# Mutations in a minibinder against a SWIM-type domain-containing protein

The target, a SWIM-type domain-containing protein from Euthyneura, has the sequence: MKTSEAAKKIEDTAEQLIAEVKRSYSVNKQLSDDLLSTLSFFFQSSLLPALELVEKSSVCHVTSPSSRSLYQVIGASGTPYTCFPGLKYCSCPAYQFSVLRKDTHMMCKHVLALRLAEAMDKLKPLQVSDSEIASMISDMD

The starting binder, 82 residues long, has the sequence: QEKKEESLRSRAFLLFAYEDPENPEEYFKLAFERFKKLGIINPENIKFVFIRYAEKRLGKGNPSEYESFLSFIKSVFKKRRK

Folding the sequences together gives this model.
């Protein structure tokens, strides 16, 4: 099996699990023990920190009057990390180390928190000025 | 003191606080049954999830344990209903 084919199958599984989070939470406003256990098995050490971020309302959908948008996840120290979940990108050091260099995690805890918050309708809306959102995008570099 | 609804993080922590990594066959058997009970995952994809975890957990330092675990994975998928 080529590495890229295996990675695609694993990514598809992640998407199916996140979709089940959305379905289950929309119906029951809860996740079953079996689903939580499965998420923990699949996402390993990223799950618990991601759930903490969601439950502390640290995951923001940022918009501006010019209709630009992005996502920010506020770390425990108050540091904002900019994320684009469609690109599986995060500005945090863990994305660079654990995802890109070590390939030990499929996504960092911030991207996982964002995906789970979106699935459970727990994104915190935050409106900023056009200059502020441009600054957030510029700082990603 | 009133009981409060437990957070998802706390529930996830408690569910895995006492997992036994020294018994990987039981750990993976339980995980496979949960994937199957959920009924939402392509069975072929579940196999690759298990192989990825076995590779990361066992590494090159435990070749006989890795081969035993691969045999267990194969036996789990071999038991598909006809």
């Amino acid at each position: 099996m080529k590495t890229s084919e295996a990675a695609k199958k694993i990514e598809d599984t992640a998407e199916q699990l996140i979709a089940e989070v959305k379905r289950s939470y929309s119906v029951n406003k809860q996740l079953s023990d079996d689903l939580l256990s499965t998420l923990s098995f699949f996402f390993q050490s990223s799950l618990l920190p991601a759930l903490e971020l969601v439950e502390k309302s640290s995951v923001c959908h940022v918009t501006s009057p010019s209709s630009r948008s992005l996502y920010q996840v506020i770390g425990a120290s108050g540091t904002p990390y900019t994320c684009f979940p469609g690109l599986k990108y995060c500005s945090c050091p863990a994305y660079q180390f654990s995802v890109l260099r070590k390939d030990t995690h499929m996504m960092c805890k911030h991207v996982l928190a964002l995906r789970l918050a979106e699935a459970m309708d727990k994104l915190k809306p935050l409106q900023v000025s056009d200059s502020e959102i441009a600054s957030m995008i510029s700082d990603m570099d | 003191q009133e009981k409060k609804e437990e957070s998802l993080r706390s529930r996830a922590f408690l569910l895995f606080a006492y997992e036994d990594p020294e018994n990987p066959e039981e750990y993976f058997k339980l995980a496979f049954e949960r994937f199957k009970k959920l009924g939402i995952i392509n069975p072929e994809n579940i196999k690759f999830v298990f192989i990825r975890y076995a590779e990361k957990r066992l590494g090159k330092g435990n070749p006989s344990e890795y081969e035993s675990f691969l045999s267990f994975i194969k036996s789990v998928f071999k038991k598909r209903r006809k």

The site is largely helical. The binder's first helix lies against target leucines 31, 36, 48 and 51, near the acidic Asp33, Glu52 and Glu55. Its second helix runs past target Asp34, Thr38 and Phe41, and its third meets target Lys9, Ile10 and Phe42.

All structures and binding effects described here are computed, and none is measured. Each variant is compared with the working design, the best obtained up to that point.

## Phenylalanine in place of Tyr53

Binder Tyr53, in the third helix, rests against target Phe41 and Gln44. With phenylalanine here, predicted affinity is essentially unchanged, and the mutation is not kept. The ring still meets Phe41 but leaves Gln44, suggesting that the hydroxyl adds little.

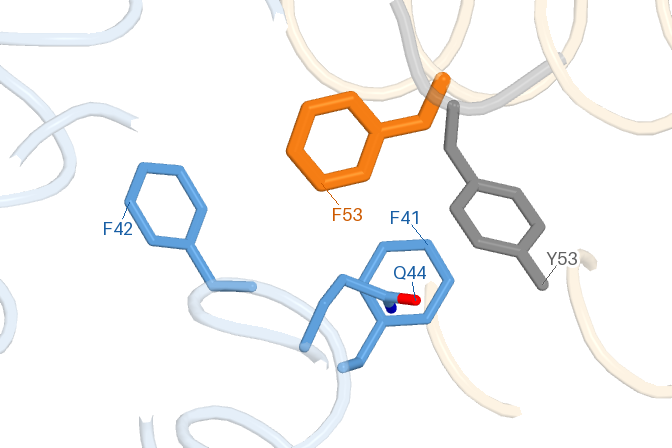
Phenylalanine in place of binder Tyr53 near target Phe41, Phe42 and Gln44, with the old side chain gray, the new one orange and target residues blue. The close-ups each come from a single predicted structure, whose polar contacts are dashed; some don't hold up in repeat predictions, and the text doesn't count them.

## Leucine in place of Arg9

In the first helix, binder Arg9 lies along target Leu48 and Leu51 and forms a salt bridge with Glu52. Leucine leaves predicted affinity about level and is not adopted. It touches the same residues and Glu55 without the charge, so the salt bridge appears dispensable.

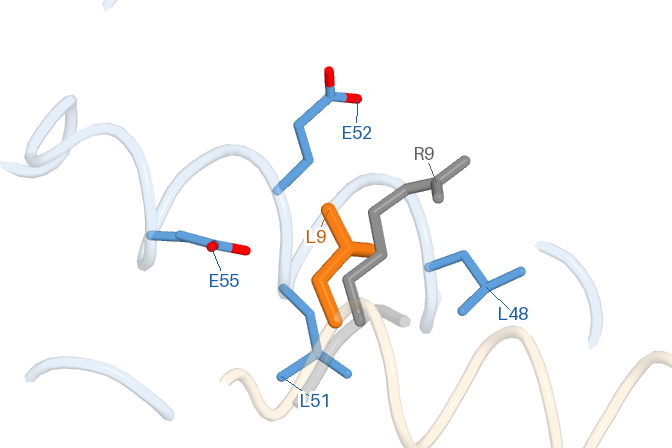
Leucine in place of binder Arg9, with target Leu48, Leu51, Glu52 and Glu55.

## Threonine in place of Arg11 and tyrosine in place of Leu15

Binder Arg11 hydrogen-bonds to target Gln30 and the Leu31 backbone, pairs with Asp33 and touches Leu36. Binder Leu15, a turn along the first helix, covers target Asp33 and Leu36. Predicted affinity is lower, and both mutations are discarded. Threonine retains only Leu36, while tyrosine shifts to target Ser37. Losing arginine's polar network is a plausible cause, although tyrosine may share the responsibility.

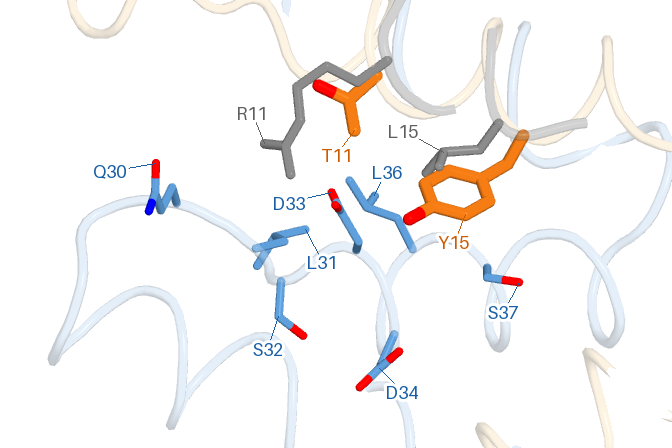
Threonine in place of binder Arg11 and tyrosine in place of Leu15, with target Gln30, Leu31, Asp33, Leu36 and Ser37.

## Arginine in place of Leu8

Binder Leu8 sits among target Leu31, Leu36, Leu51 and Met120, with a backbone hydrogen bond to Glu55. Arginine gives lower predicted affinity, so leucine stays. The variant cannot be placed reliably on the target, and its contacts are unknown. Burying a charge in this hydrophobic pocket is probably costly.

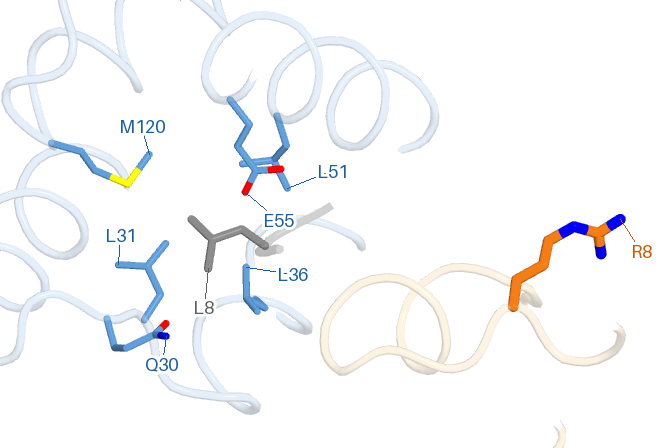
Arginine in place of binder Leu8, overlaid on the working design's pose, with target Leu31, Leu36, Leu51 and Met120.

## Serine in place of Leu15 and tyrosine in place of Phe28

Binder Leu15 contacts target Asp33 and Leu36, while binder Phe28, in the second helix, leans on target Phe41. The pair makes little difference to predicted affinity and is set aside. Serine moves to target Ser37 and tyrosine only grazes Phe41, so neither original contact seems essential.

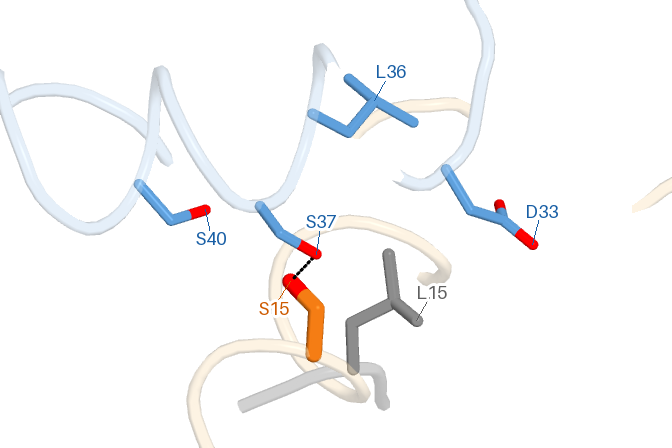
Serine in place of binder Leu15, with target Asp33, Leu36, Ser37 and Ser40.

## Lysine in place of Arg9 and isoleucine in place of Leu15

These mutations replace the binder's partner for target Glu52 and its cover over target Asp33 and Leu36. Predicted affinity holds steady, and neither is retained. Lysine touches target Leu51 and Glu52 without a salt bridge, and isoleucine keeps leucine's contacts while adding Ser37. Similar chemistry apparently serves equally well.

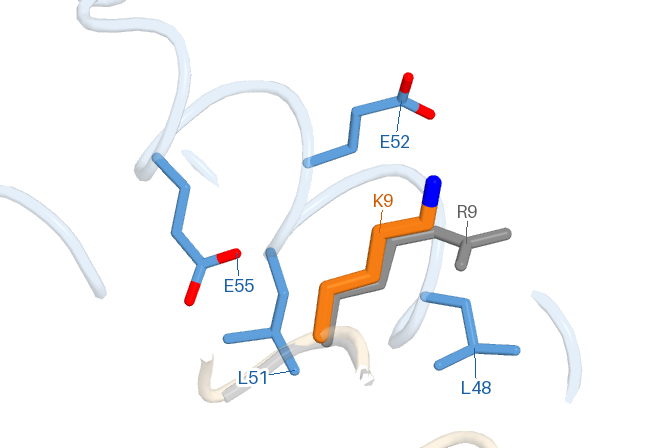
Lysine in place of binder Arg9, with target Leu48, Leu51, Glu52 and Glu55.

## Glutamine in place of Phe13

Binder Phe13, in the first helix, touches target Leu48. With glutamine, predicted affinity is about the same, and the working design stands. Glutamine also reaches Leu48, which suggests that this contact needs no aromatic ring.

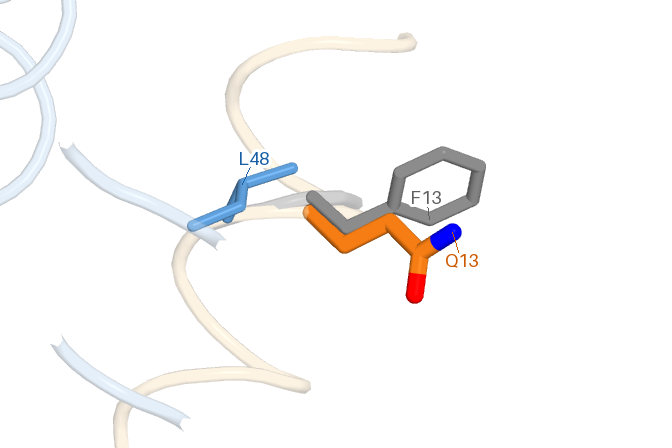
Glutamine in place of binder Phe13, with target Leu48.

## Alanine in place of Phe48

Binder Phe48 extends from the third helix to target Met1, Ala6, Lys9 and Ile10. Predicted affinity is higher with alanine, and this variant becomes the working design. Alanine touches only Lys9, while binder Phe35 gains a contact with target Thr13. The ring may have crowded the target's first helix, outweighing its extra contacts.

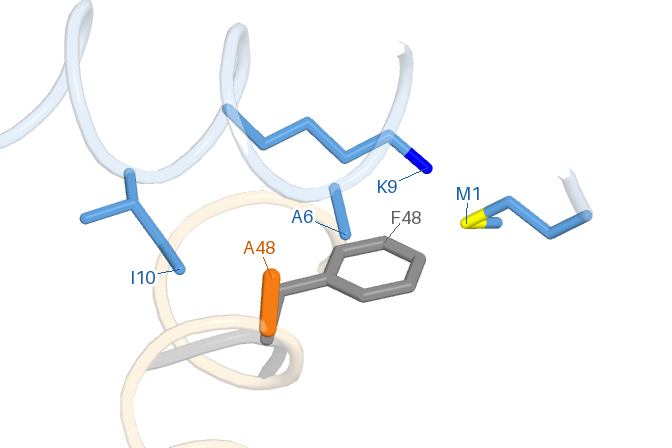
Alanine in place of binder Phe48, with target Met1, Ala6, Lys9 and Ile10.

## Threonine in place of Arg9 and methionine in place of Tyr27

Binder Arg9 now pairs with target Glu52 and makes a backbone hydrogen bond to Glu55, while binder Tyr27, in the second helix, meets target Phe41. Predicted affinity scarcely moves, and the pair is dropped. Threonine hydrogen-bonds to Glu55 and the Glu52 backbone, and methionine maintains the Phe41 contact, so each may be an adequate substitute.

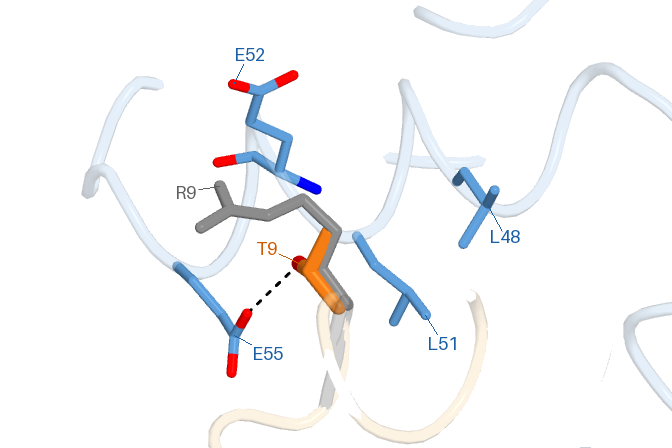
Threonine in place of binder Arg9, with target Leu48, Leu51, Glu52 and Glu55.

## Histidine in place of Arg57

Binder Arg57, in the third helix, has no persistent contact with the target. Histidine yields similar predicted affinity and is not kept. It adds a hydrogen bond to target Gln44, perhaps offset by binder Phe35 parting from target Thr13 and Leu17.

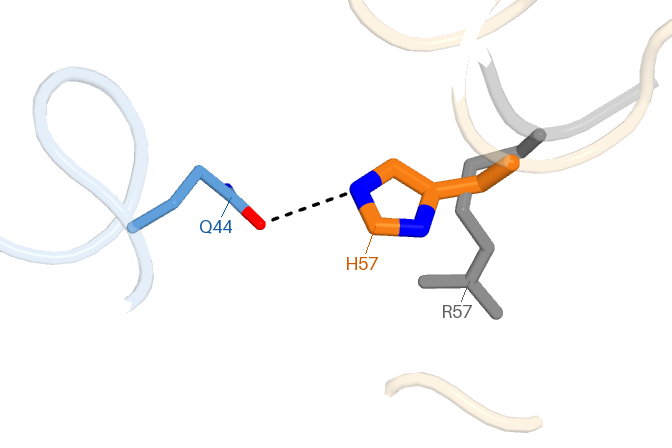
Histidine in place of binder Arg57, with target Gln44.

## Alanine in place of Phe13 and arginine in place of Lys37

Binder Phe13 touches target Leu48, and binder Lys37, in the second helix, forms a salt bridge with target Asp34. Together the mutations give higher predicted affinity, and both enter the working design. Alanine still meets Leu48, arginine preserves the bridge, and binder Leu38 now touches Asp34 too. Arginine's broad charged group may suit the carboxylate better, but neither mutation can be credited separately.

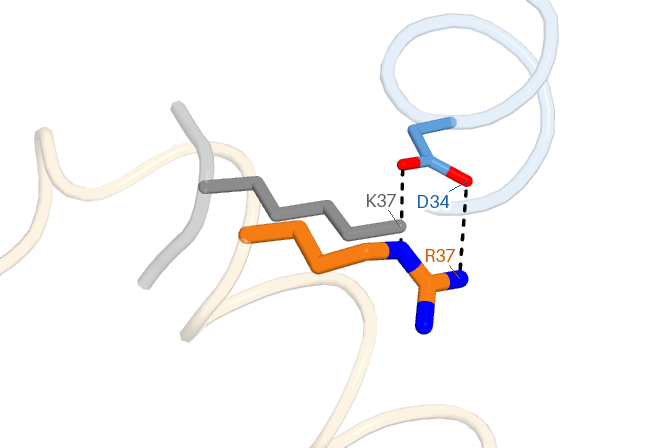
Arginine in place of binder Lys37, with target Asp34.

## Aspartate in place of Ala48

Binder Ala48 touches target Lys9. Aspartate results in lower predicted affinity, and alanine remains. A salt bridge to Lys9 does form, while binder Tyr27 loses a hydrogen bond to target Gln44. The new pair may not repay the cost of stripping water from the carboxylate.

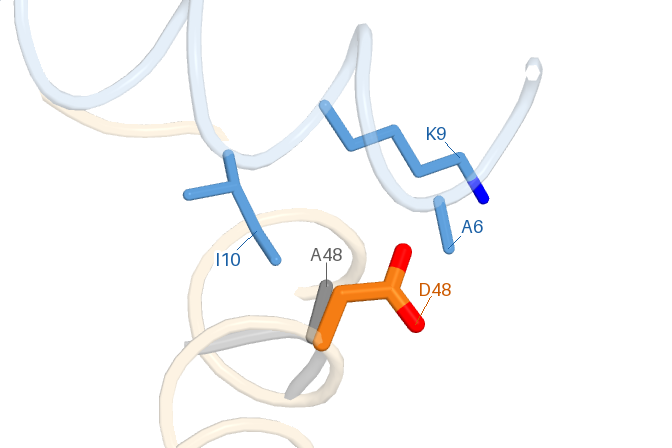
Aspartate in place of binder Ala48, with target Ala6, Lys9 and Ile10.

## Histidine in place of Arg37 and glutamate in place of Asn45

Binder Arg37 pairs with target Asp34, and binder Asn45, in the third helix, lies against target Lys9. Predicted affinity is lower for this variant, which is discarded. Histidine exchanges the salt bridge for a hydrogen bond. Glutamate keeps the Lys9 contact and hydrogen-bonds to target Gln16, but approaches the like-charged Asp12. Either the lost bridge or this repulsion could contribute.

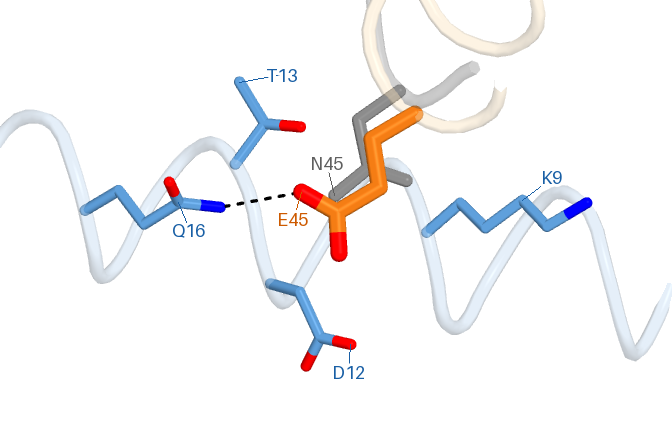
Glutamate in place of binder Asn45, with target Lys9, Asp12, Thr13 and Gln16.

## Tyrosine in place of Arg37

Here the binder's salt-bridging partner for target Asp34 is mutated alone. The result is lower predicted affinity, so arginine is retained. Tyrosine hardly reaches Asp34, and although binder Arg34 takes up a salt bridge to it, this apparently does not compensate. Position 37 seems to need a positive charge.

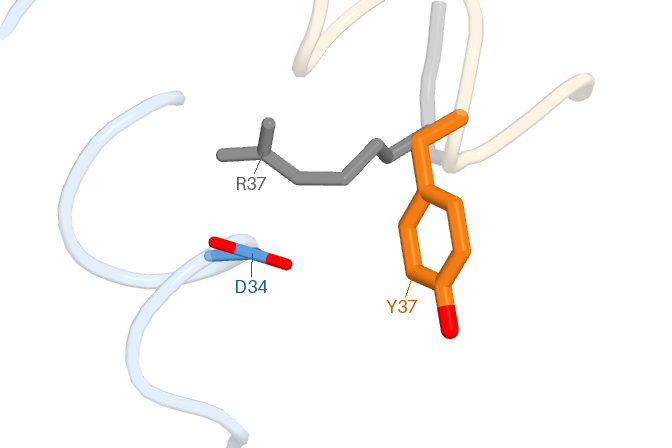
Tyrosine in place of binder Arg37, with target Asp34.

## Lysine in place of Arg11 and phenylalanine in place of Leu15

Binder Arg11 engages target Gln30, Leu31, Asp33 and Leu36, with binder Leu15 sharing the latter two. Predicted affinity is lower, and neither mutation is adopted. Lysine keeps the salt bridge and the Leu36 contact but loses the hydrogen bonds, while phenylalanine adds target Ser37. Charge alone may be insufficient at position 11, though both variants altering it also place a ring at position 15.

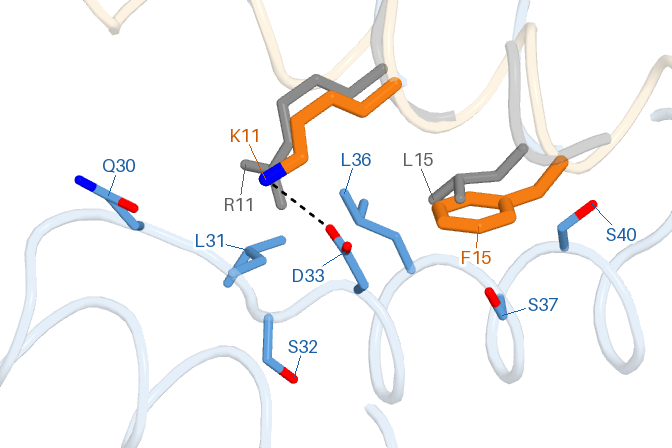
Lysine in place of binder Arg11 and phenylalanine in place of Leu15, with target Gln30, Leu31, Asp33, Leu36 and Ser37.

## Asparagine in place of Arg52

Binder Arg52, in the third helix, rests on target Ile10. Asparagine has no appreciable effect on predicted affinity and is not carried forward. The Ile10 contact survives, implying that neither length nor charge matters much here.

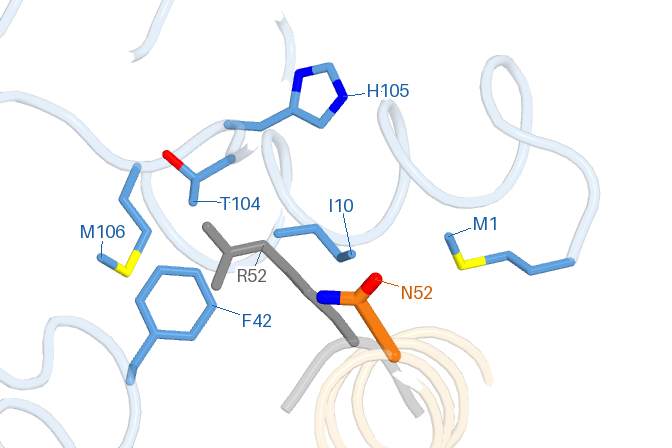
Asparagine in place of binder Arg52, with target Met1, Ile10, Phe42 and Met106.

## Alanine in place of Leu15 and isoleucine in place of Ala48

Binder Leu15 covers target Asp33 and Leu36, and binder Ala48 meets target Lys9. This combination has lower predicted affinity and is set aside. Alanine at 15 touches only target Ser37, while isoleucine reaches Ala6, Lys9 and Ile10. Because serine was tolerated at 15, renewed bulk at 48 is the likelier cause, although it is not isolated.

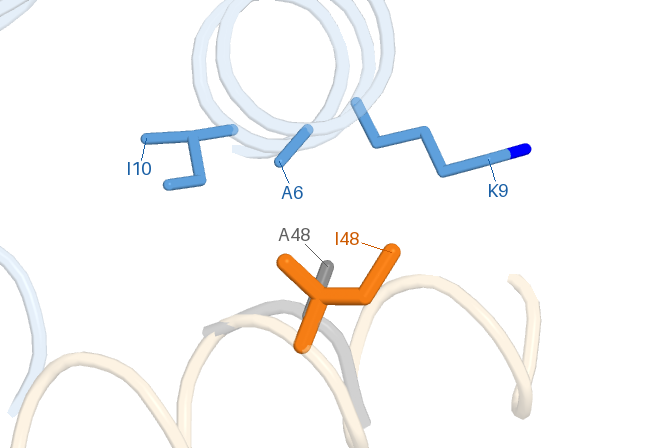
Isoleucine in place of binder Ala48, with target Ala6, Lys9 and Ile10.

## Alanine in place of Phe16

Binder Phe16, in the first helix, only brushes target Ser40. Alanine brings higher predicted affinity and joins the working design. It is equally marginal against Ser40, so the contacts do not explain the gain.

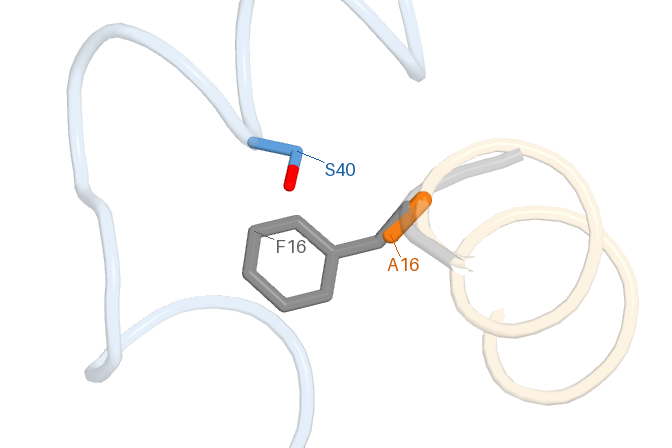
Alanine in place of binder Phe16, with target Ser40.

## The resulting design

The best design carries alanine in place of Phe13, Phe16 and Phe48, and arginine in place of Lys37. Its predicted affinity is far higher than that of the starting binder, and its interface is modelled with confidence.

Its sequence is: QEKKEESLRSRAALLAAYEDPENPEEYFKLAFERFKRLGIINPENIKAVFIRYAEKRLGKGNPSEYESFLSFIKSVFKKRRK

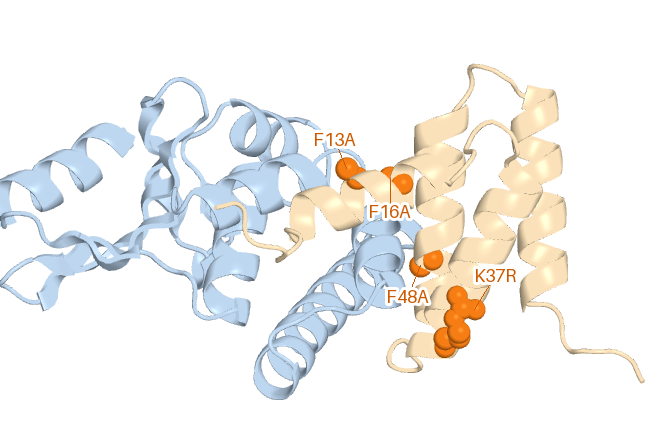
The whole final complex, with the target pale blue, the binder pale orange and side chains that differ from the start as orange spheres.

## What the target asks of a binder

The predictions favor a hydrophobic residue at binder position 8, filling the pocket of target Leu31, Leu36, Leu51 and Met120. They favor arginine at 37, facing target Asp34, and probably at 11, where it links target Gln30, Leu31 and Asp33. Binder Tyr27, Phe28, Ala31, Phe35, Val49, Phe50 and Tyr53 surround target Phe41, while binder Leu38 and Ile41 extend the nonpolar surface, though most of these were never varied.

Small side chains are preferred at binder positions 16 and 48, and alanine suffices at 13. Positions 9, 52 and 57 tolerate the alternatives tried. The predictions argue against a charge at 8, bulk or aspartate at 48 and a neutral residue at 37. With less certainty, they also disfavor an aromatic ring at 15 and glutamate at 45, near target Asp12.